# A nanobody against the cysteine-rich protein YhjQ

Target, YhjQ: MAHEQHQQLLKTLHECMEACNHCFDACLEEEDVKMMAECIRLDRECADMCAYLEQAITRNSPFVKELAGVCAAICEACGNECQKHNHVHCQKCAEACFECAMACKAAA

Starting nanobody (VHH): QLQLVESGGGLVQAGGSMRLSCAASGTVFLPPVGWHRQAPGKQRELVAKIIYEYPYYDDSVKGRFTISRDNTKNTVYLQMNSLKVEDTAVYYCAARLSRHSDTTYWGQGTQVTVSS

Here is the predicted structure of the unmutated complex.
Amino acid sequence: MAHEQHQQLLKTLHECMEACNHCFDACLEEEDVKMMAECIRLDRECADMCAYLEQAITRNSPFVKELAGVCAAICEACGNECQKHNHVHCQKCAEACFECAMACKAAA
Amino acid sequence: QLQLVESGGGLVQAGGSMRLSCAASGTVFLPPVGWHRQAPGKQRELVAKIIYEYPYYDDSVKGRFTISRDNTKNTVYLQMNSLKVEDTAVYYCAARLSRHSDTTYWGQGTQVTVSS
């Protein structure tokens, strides 16, 4: 059923957006912010893309498949970068990003 | 309560191979698992981690070690090839129950000794 698949993807996108925004904020509070710079940039990209795709799905955009492909790529990049760091907020973010990347690939 | 049990360690000659296992119990699904090691006099360091299908490797082991998972056995493996004396350490697996948990569970460790 398309409604059930859409509901799960929407939930996954929302949780990924939340995890990336949280990680973004937490990275800015780290003592060595310069070390976190790439994680910060990708958190911003990923959160914005997840929020945008959620909106596009809800509006029945004709571009959802293309947007899901881009979202998957951004989520993979963010997950890979966050996975490099031992901070719990980075680890949780990486987990959310990879889950989201897999869900977006299925929708693309 | 999540429990992690490492196995497979031992003595091996440099250039050899060894496979470590980390069996998880107390969970329905295998959570993300990381392998860490601690050499004498050094701090514990992450060696490899796997989240779903996405592995990560420390640069010191990239190309020599492979991490994999078997969800039917709730087990994560670390295949270590081209072993060096520098790989000698106690190897620990670590995991959290979910991304919503702050508690990290550690195994008791398994000794890997690489002789020249």

The site is a helical surface of YhjQ. Target residues F98 and M102 form a nonpolar patch amid acidic E15, E76, E95 and E99, basic K84, K92 and K105, and neutral Q83 and Q91. In the starting design, the binder's CDR2 loop covers the patch, CDR1 meets target E95, and CDR3 makes salt bridges to target E15, K92 and E95. Numbering is sequential along each chain and follows no antibody scheme.

Structures and outcomes alike are computed rather than measured, with each edit's effect inferred from a predicted complex. Each design is made from, and compared with, the best so far, called the incumbent.

## S101A

S101A removes a hydroxyl group from CDR3, and predicted binding is unchanged. Serine and alanine both merely graze target K92, so the hydroxyl appears to have little to do. The starting design remains the incumbent.

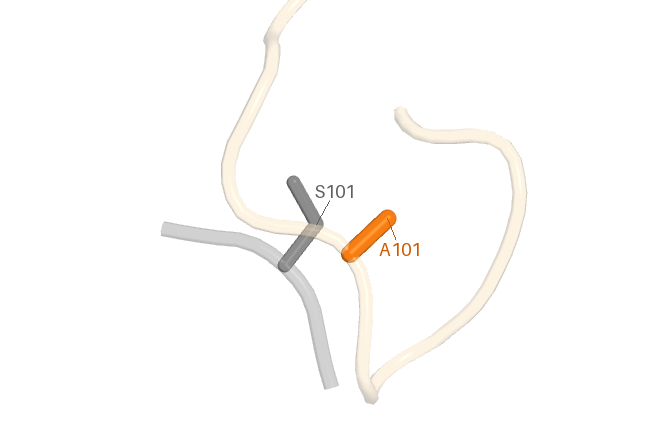
S101A is shown with the old side chain gray and the new one orange; target residues, blue in the close-ups, are here too distant to be drawn. Throughout, dashed lines are the polar contacts of just the one model drawn; only those that persist from model to model count as bonds in the text.

## I51T/Y56F

With the CDR2 edits I51T/Y56F, predicted affinity increases. Binder I51 lies against target Q83, E95 and F98, and the smaller threonine keeps the last two. Binder Y56 rests on target Q83 and K84, whereas phenylalanine, lacking the hydroxyl, keeps only Q83. Elsewhere, binder R99 gains contact with target E99.

These contacts do not readily explain the gain, and this comparison alone cannot assign it to either edit. Both are carried forward.

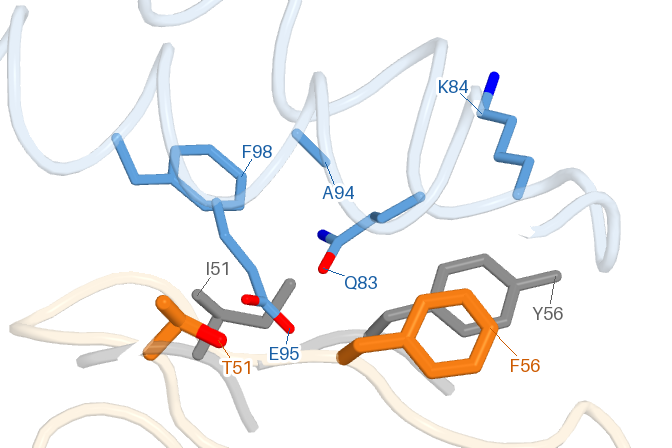
I51T/Y56F is shown with target Q83, K84, A94, E95 and F98.

## P32M

P32M replaces a CDR1 proline with methionine, and computed binding goes up. In the incumbent, proline only brushes target E95; the longer, flexible methionine settles against it. Glutamate has two methylene groups beneath its charge, and covering them may account for the benefit. Binder H100 also gains a hydrogen bond to target E15, while binder T51 loses contact with target E95. M32 joins the incumbent.

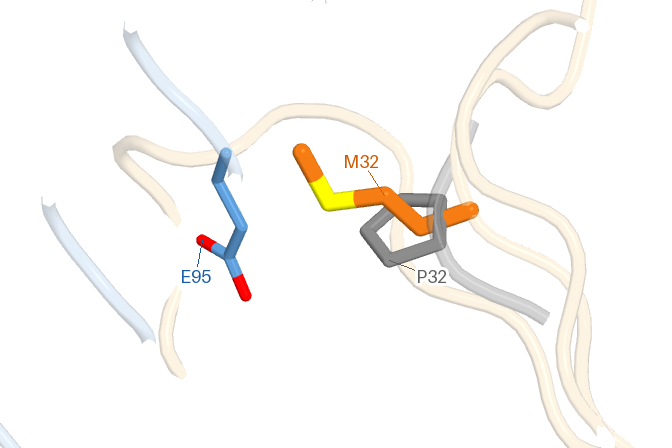
P32M is shown beside target E95.

## F56M/R96Y

Combining F56M in CDR2 with R96Y in CDR3 makes predicted affinity fall sharply. Methionine preserves the contact with target Q83. Binder R96, although near the like charge of target K92, forms a salt bridge with target E95, and tyrosine finds no lasting contact in its place. The backbone hydrogen bond between binder P55 and target Q83 also disappears.

The lost salt bridge is a plausible cause, but the two edits are not separated. Neither is kept.

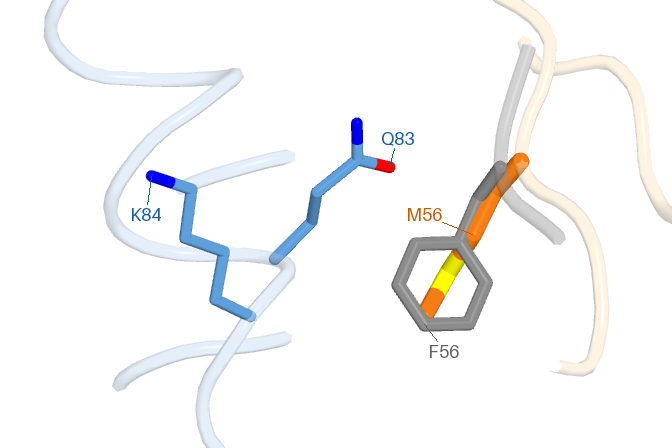
The F56M edit is shown with target Q83 and K84.

## D102Y

D102Y exchanges a CDR3 acid for an aromatic residue and leaves predicted binding about the same. Aspartate forms a salt bridge with target K92, which tyrosine hardly reaches. The pair seems to contribute little, as can happen when water competes well for both charges. The incumbent keeps D102.

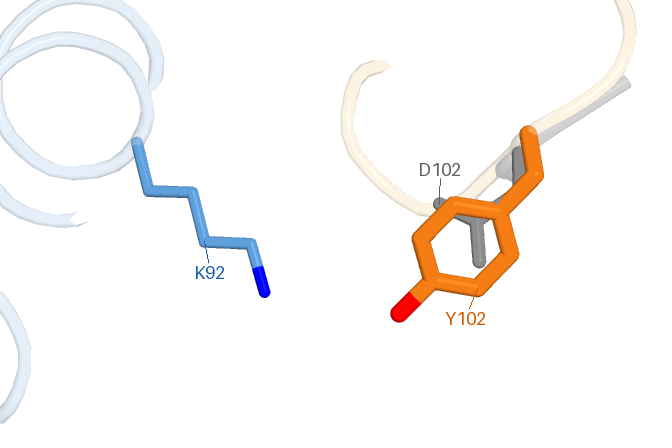
D102Y is shown beside target K92.

## M32N

Predicted binding is greatly reduced by M32N in CDR1. Asparagine makes a hydrogen bond to target E95 where methionine lay against it, and binder H100 loses its hydrogen bond to target E15. Taken with the proline variant, this suggests that the position benefits from nonpolar reach, which a short amide cannot supply. M32 stays.

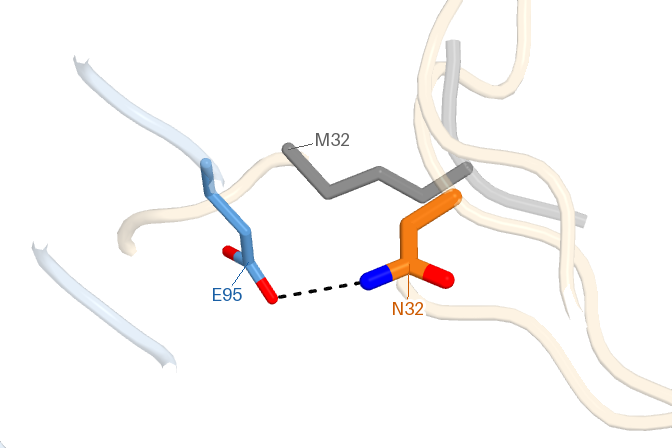
M32N is shown with target E95.

## P31F

P31F puts an aromatic ring into CDR1, and predicted affinity rises. Proline has no persistent contact with the target, whereas phenylalanine joins binder M32 against target E95. Binder Y52 gains a hydrogen bond to target E99, and the one between binder H100 and target E15 is lost.

The ring probably helps by extending the covered surface, though removing proline may also let the loop adjust. This design becomes the incumbent.

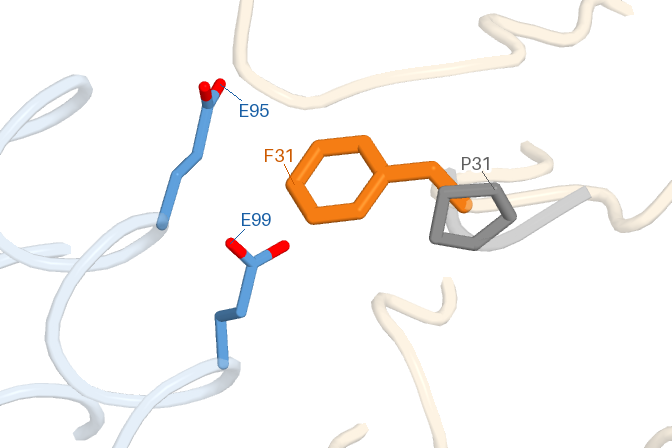
P31F is shown with target E95 and E99.

## K49Y

Computed binding goes down with K49Y in CDR2. Both lysine and tyrosine form a hydrogen bond to target Q91, so the contacts do not explain the loss. Lysine's charge or flexibility may suit the position better than a rigid ring. K49 is retained.

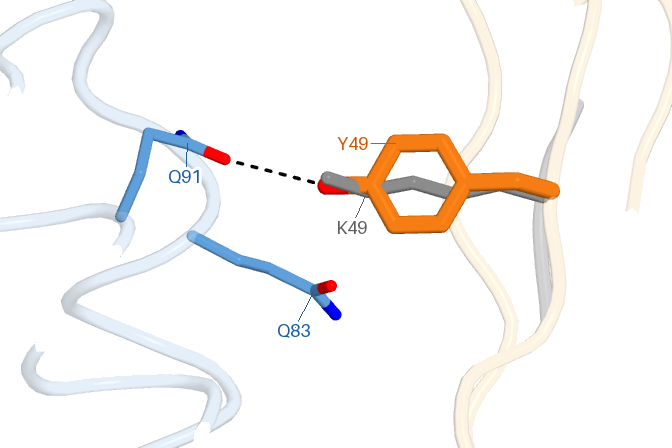
K49Y is shown with target Q83 and Q91.

## Y52R/Y54H

Y52R/Y54H replaces two CDR2 tyrosines, and predicted affinity decreases steeply. Binder Y52 lies across target F98, E99 and M102, with a hydrogen bond to E99. Arginine makes a salt bridge to E99 and still meets M102, but leaves F98. Binder Y54 covers target E76, F98 and M102, with hydrogen bonds to target E76 and K105. The smaller histidine loses both bonds and the M102 contact.

Each edit uncovers part of the nonpolar patch, so either or both may be responsible. The incumbent stands.

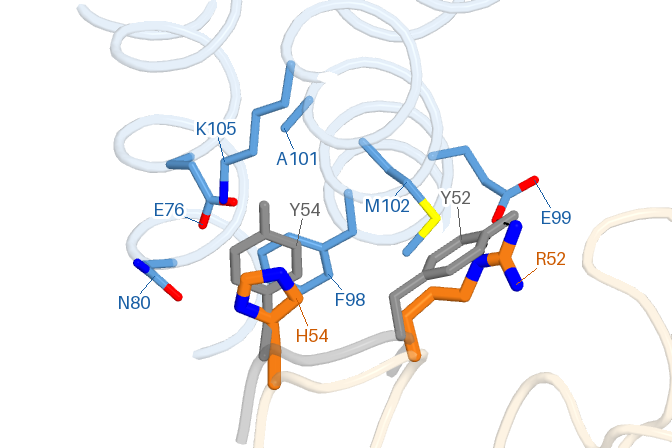
Y52R/Y54H is shown with target residues including E76, F98, E99, M102 and K105.

## F31R

When F31R brings a positive charge into CDR1, computed binding drops a long way. Arginine makes only glancing contact with target E95, where the ring sat closely. The effects extend to CDR2: binder E53 and Y54 lose contact with target M102, and binder P55 loses its backbone hydrogen bond to target Q83. A complementary charge appears to be a poor substitute for the ring's fit, and F31 remains.

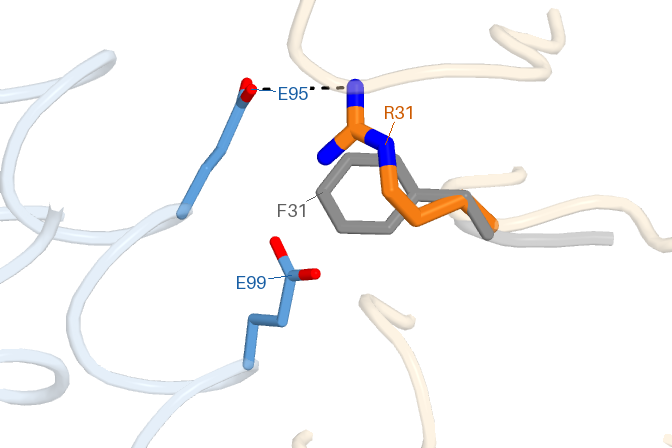
F31R is shown with target E95 and E99.

## R99S

R99S shortens a CDR3 side chain, and predicted binding is reduced. Arginine forms salt bridges with target E15 and E99 while lying along target E95 and A96. Serine offers just a hydrogen bond to E99. Binder H100 regains its hydrogen bond to target E15, but binder Y52 loses its own to target E99. The loss of reach and charge probably explains the result. The edit is dropped.

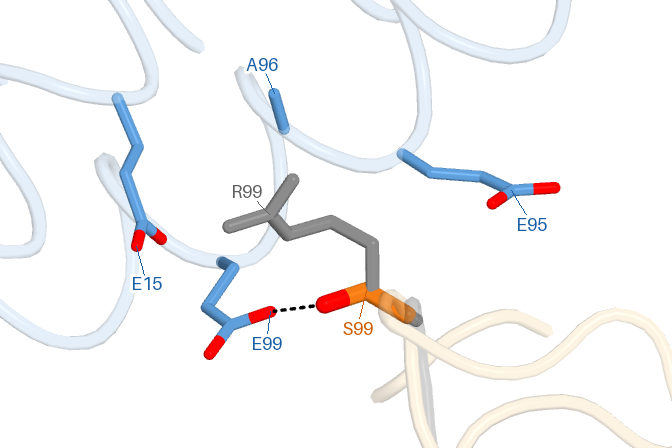
R99S is shown with target E15, E95, A96 and E99.

## F31K

With F31K in CDR1, predicted affinity falls far below the incumbent's. Lysine gives up the ring's contact with target E95 and settles nowhere else on the target, although binder T51 regains contact with E95. Lysine and arginine thus both point to a preference for nonpolar surface here, despite the nearby acid. F31 is kept.

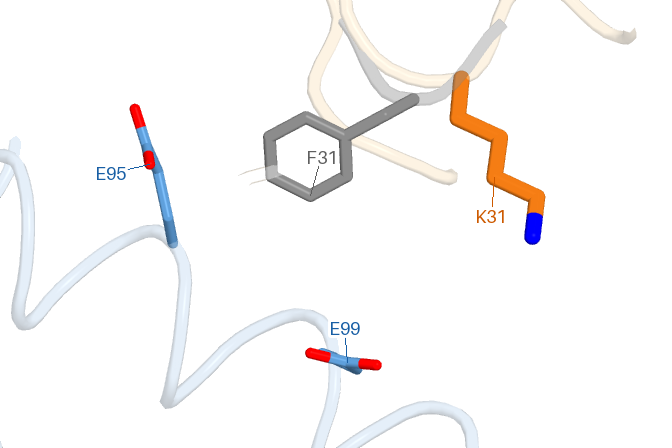
F31K is shown with target E95 and E99.

## Y54K

Y54K swaps a CDR2 ring for a flexible cation, and predicted binding is strongly reduced. Tyrosine rests on target E76, F98 and M102 and hydrogen-bonds to target E76 and K105. The placement of lysine is too uncertain for its contacts to be described. Since this edit is made alone, it supports the inference that tyrosine's combination of ring and hydroxyl matters here. Y54 stays.

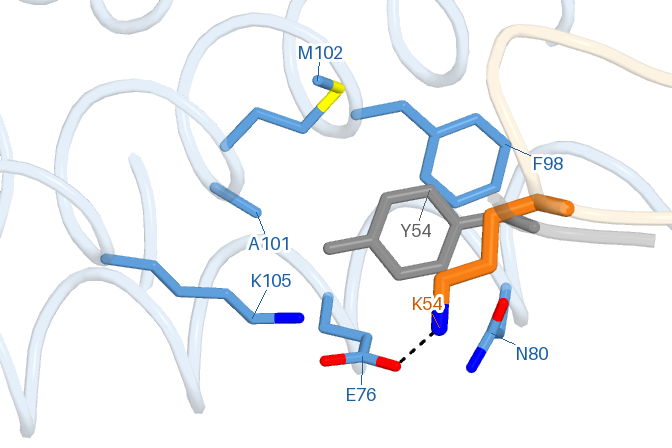
Y54K is shown with target E76, N80, F98, A101, M102 and K105.

## D102E

Lengthening a CDR3 acid through D102E leaves predicted affinity essentially level. Both side chains form a salt bridge with target K92. Keeping that bridge here and losing it in D102Y give similar outcomes, so the position appears tolerant. The incumbent is retained.

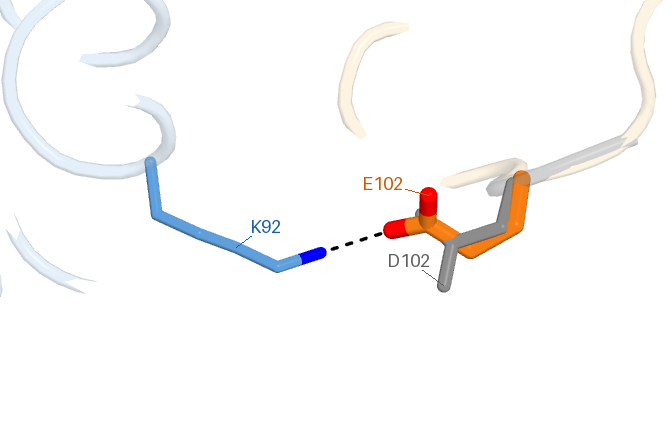
D102E is shown beside target K92.

## T51I

T51I restores the starting residue at this CDR2 position, and computed binding holds steady. Threonine and isoleucine, both branched at the beta carbon, each lean on target F98. This suggests that Y56F supplies the gain seen with I51T/Y56F, with the caveat that CDR1 has changed since that comparison. T51 remains in the incumbent.

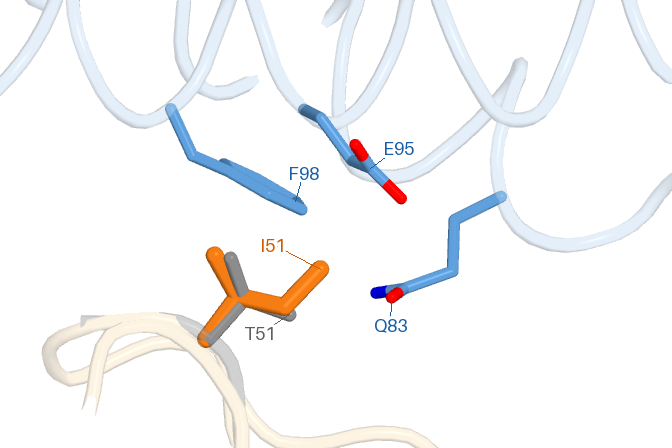
T51I is shown with target Q83, E95 and F98.

## F56W

Predicted binding is unchanged when F56W enlarges a CDR2 ring. Tryptophan rests against target Q83 as phenylalanine does and gains no further partner. The smaller ring seems sufficient, and F56 is kept.

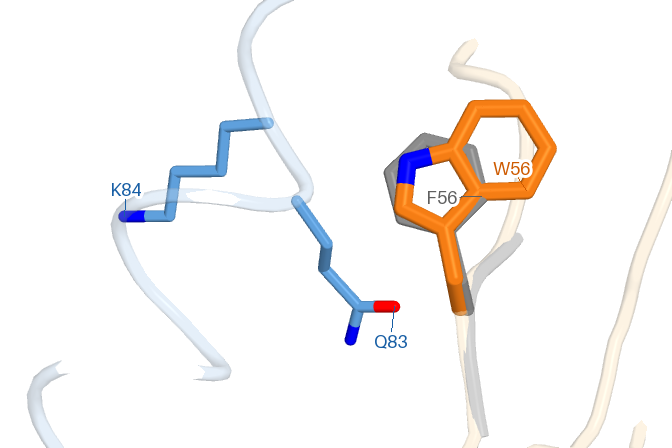
F56W is shown with target Q83 and K84.

## R99W/H100N

R99W/H100N alters adjacent CDR3 residues, and predicted affinity decreases. Tryptophan spreads over target E15, K92, E95, A96 and E99 and makes a backbone hydrogen bond to K92, but cannot form arginine's salt bridges to E15 and E99. Binder H100 only skims target E15, and asparagine has no stable contact.

As with R99S, the result is consistent with a need for positive charge at position 99, although H100N may contribute. Neither edit is carried forward.

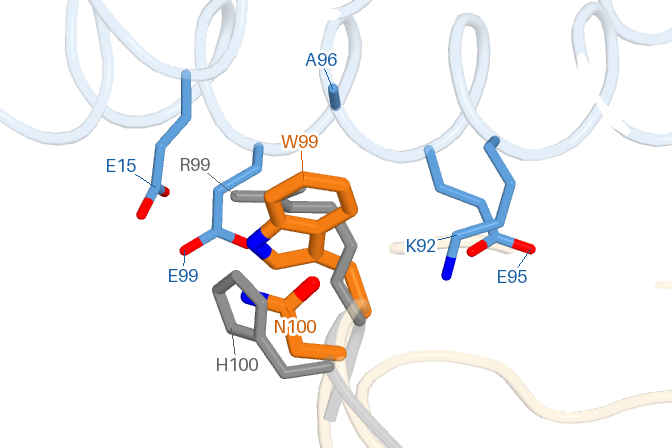
R99W/H100N is shown with target E15, K92, E95, A96 and E99.

## E53D

E53D shortens a CDR2 acid, with no appreciable change in computed binding. Glutamate lies against target M102 and forms a salt bridge with target K105, but is also near the like charge of target E76. Aspartate keeps only a faint contact with M102. Lost attraction and relieved repulsion may roughly cancel. E53 stays.

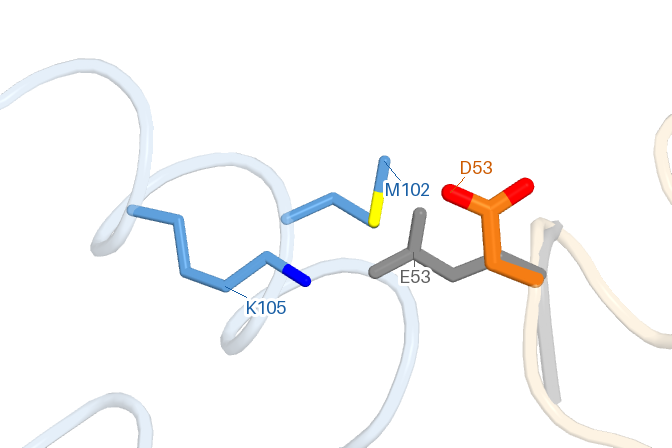
E53D is shown with target M102 and K105.

## The final design: P31F/P32M/I51T/Y56F

The best design of the series is the incumbent established by P31F. Its predicted binding is greatly improved over that of the start, and its interface is modelled with confidence.

Final nanobody: QLQLVESGGGLVQAGGSMRLSCAASGTVFLFMVGWHRQAPGKQRELVAKITYEYPFYDDSVKGRFTISRDNTKNTVYLQMNSLKVEDTAVYYCAARLSRHSDTTYWGQGTQVTVSS

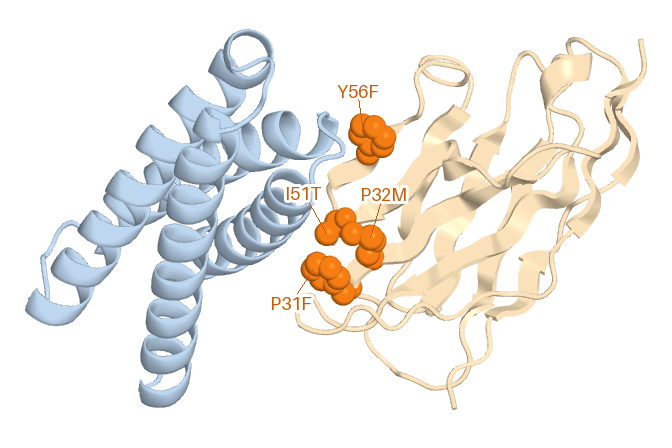
The final complex is shown with the target pale blue, the binder pale orange, and the side chains that differ from the start as orange spheres.

## What YhjQ wants from a binder

The predictions favor aromatic cover for target F98 and M102, supplied by binder Y52 and Y54, which also hydrogen-bond to the charged rim of the patch. The evidence is firmer for Y54, since Y52 is changed only in a pair. Nearby, they favor phenylalanine or tryptophan at binder position 56, against target Q83, and lysine over tyrosine at position 49, facing target Q91.

Around target E95, the preferred arrangement combines large nonpolar side chains in CDR1, F31 and M32, with arginines in CDR3. Binder R99 bridges target E15 and E99, and binder R96 pairs with E95 itself, though the case for R96 rests on a double edit. Binder positions 51, 53, 101 and 102 tolerate the substitutions tried.

The predictions argue against a cation at binder position 31, a short amide at 32, lysine at 54, and giving up the arginine at 99. On this surface, a new hydrogen bond or an opposite charge is not expected to repay the loss of a close-fitting nonpolar side chain.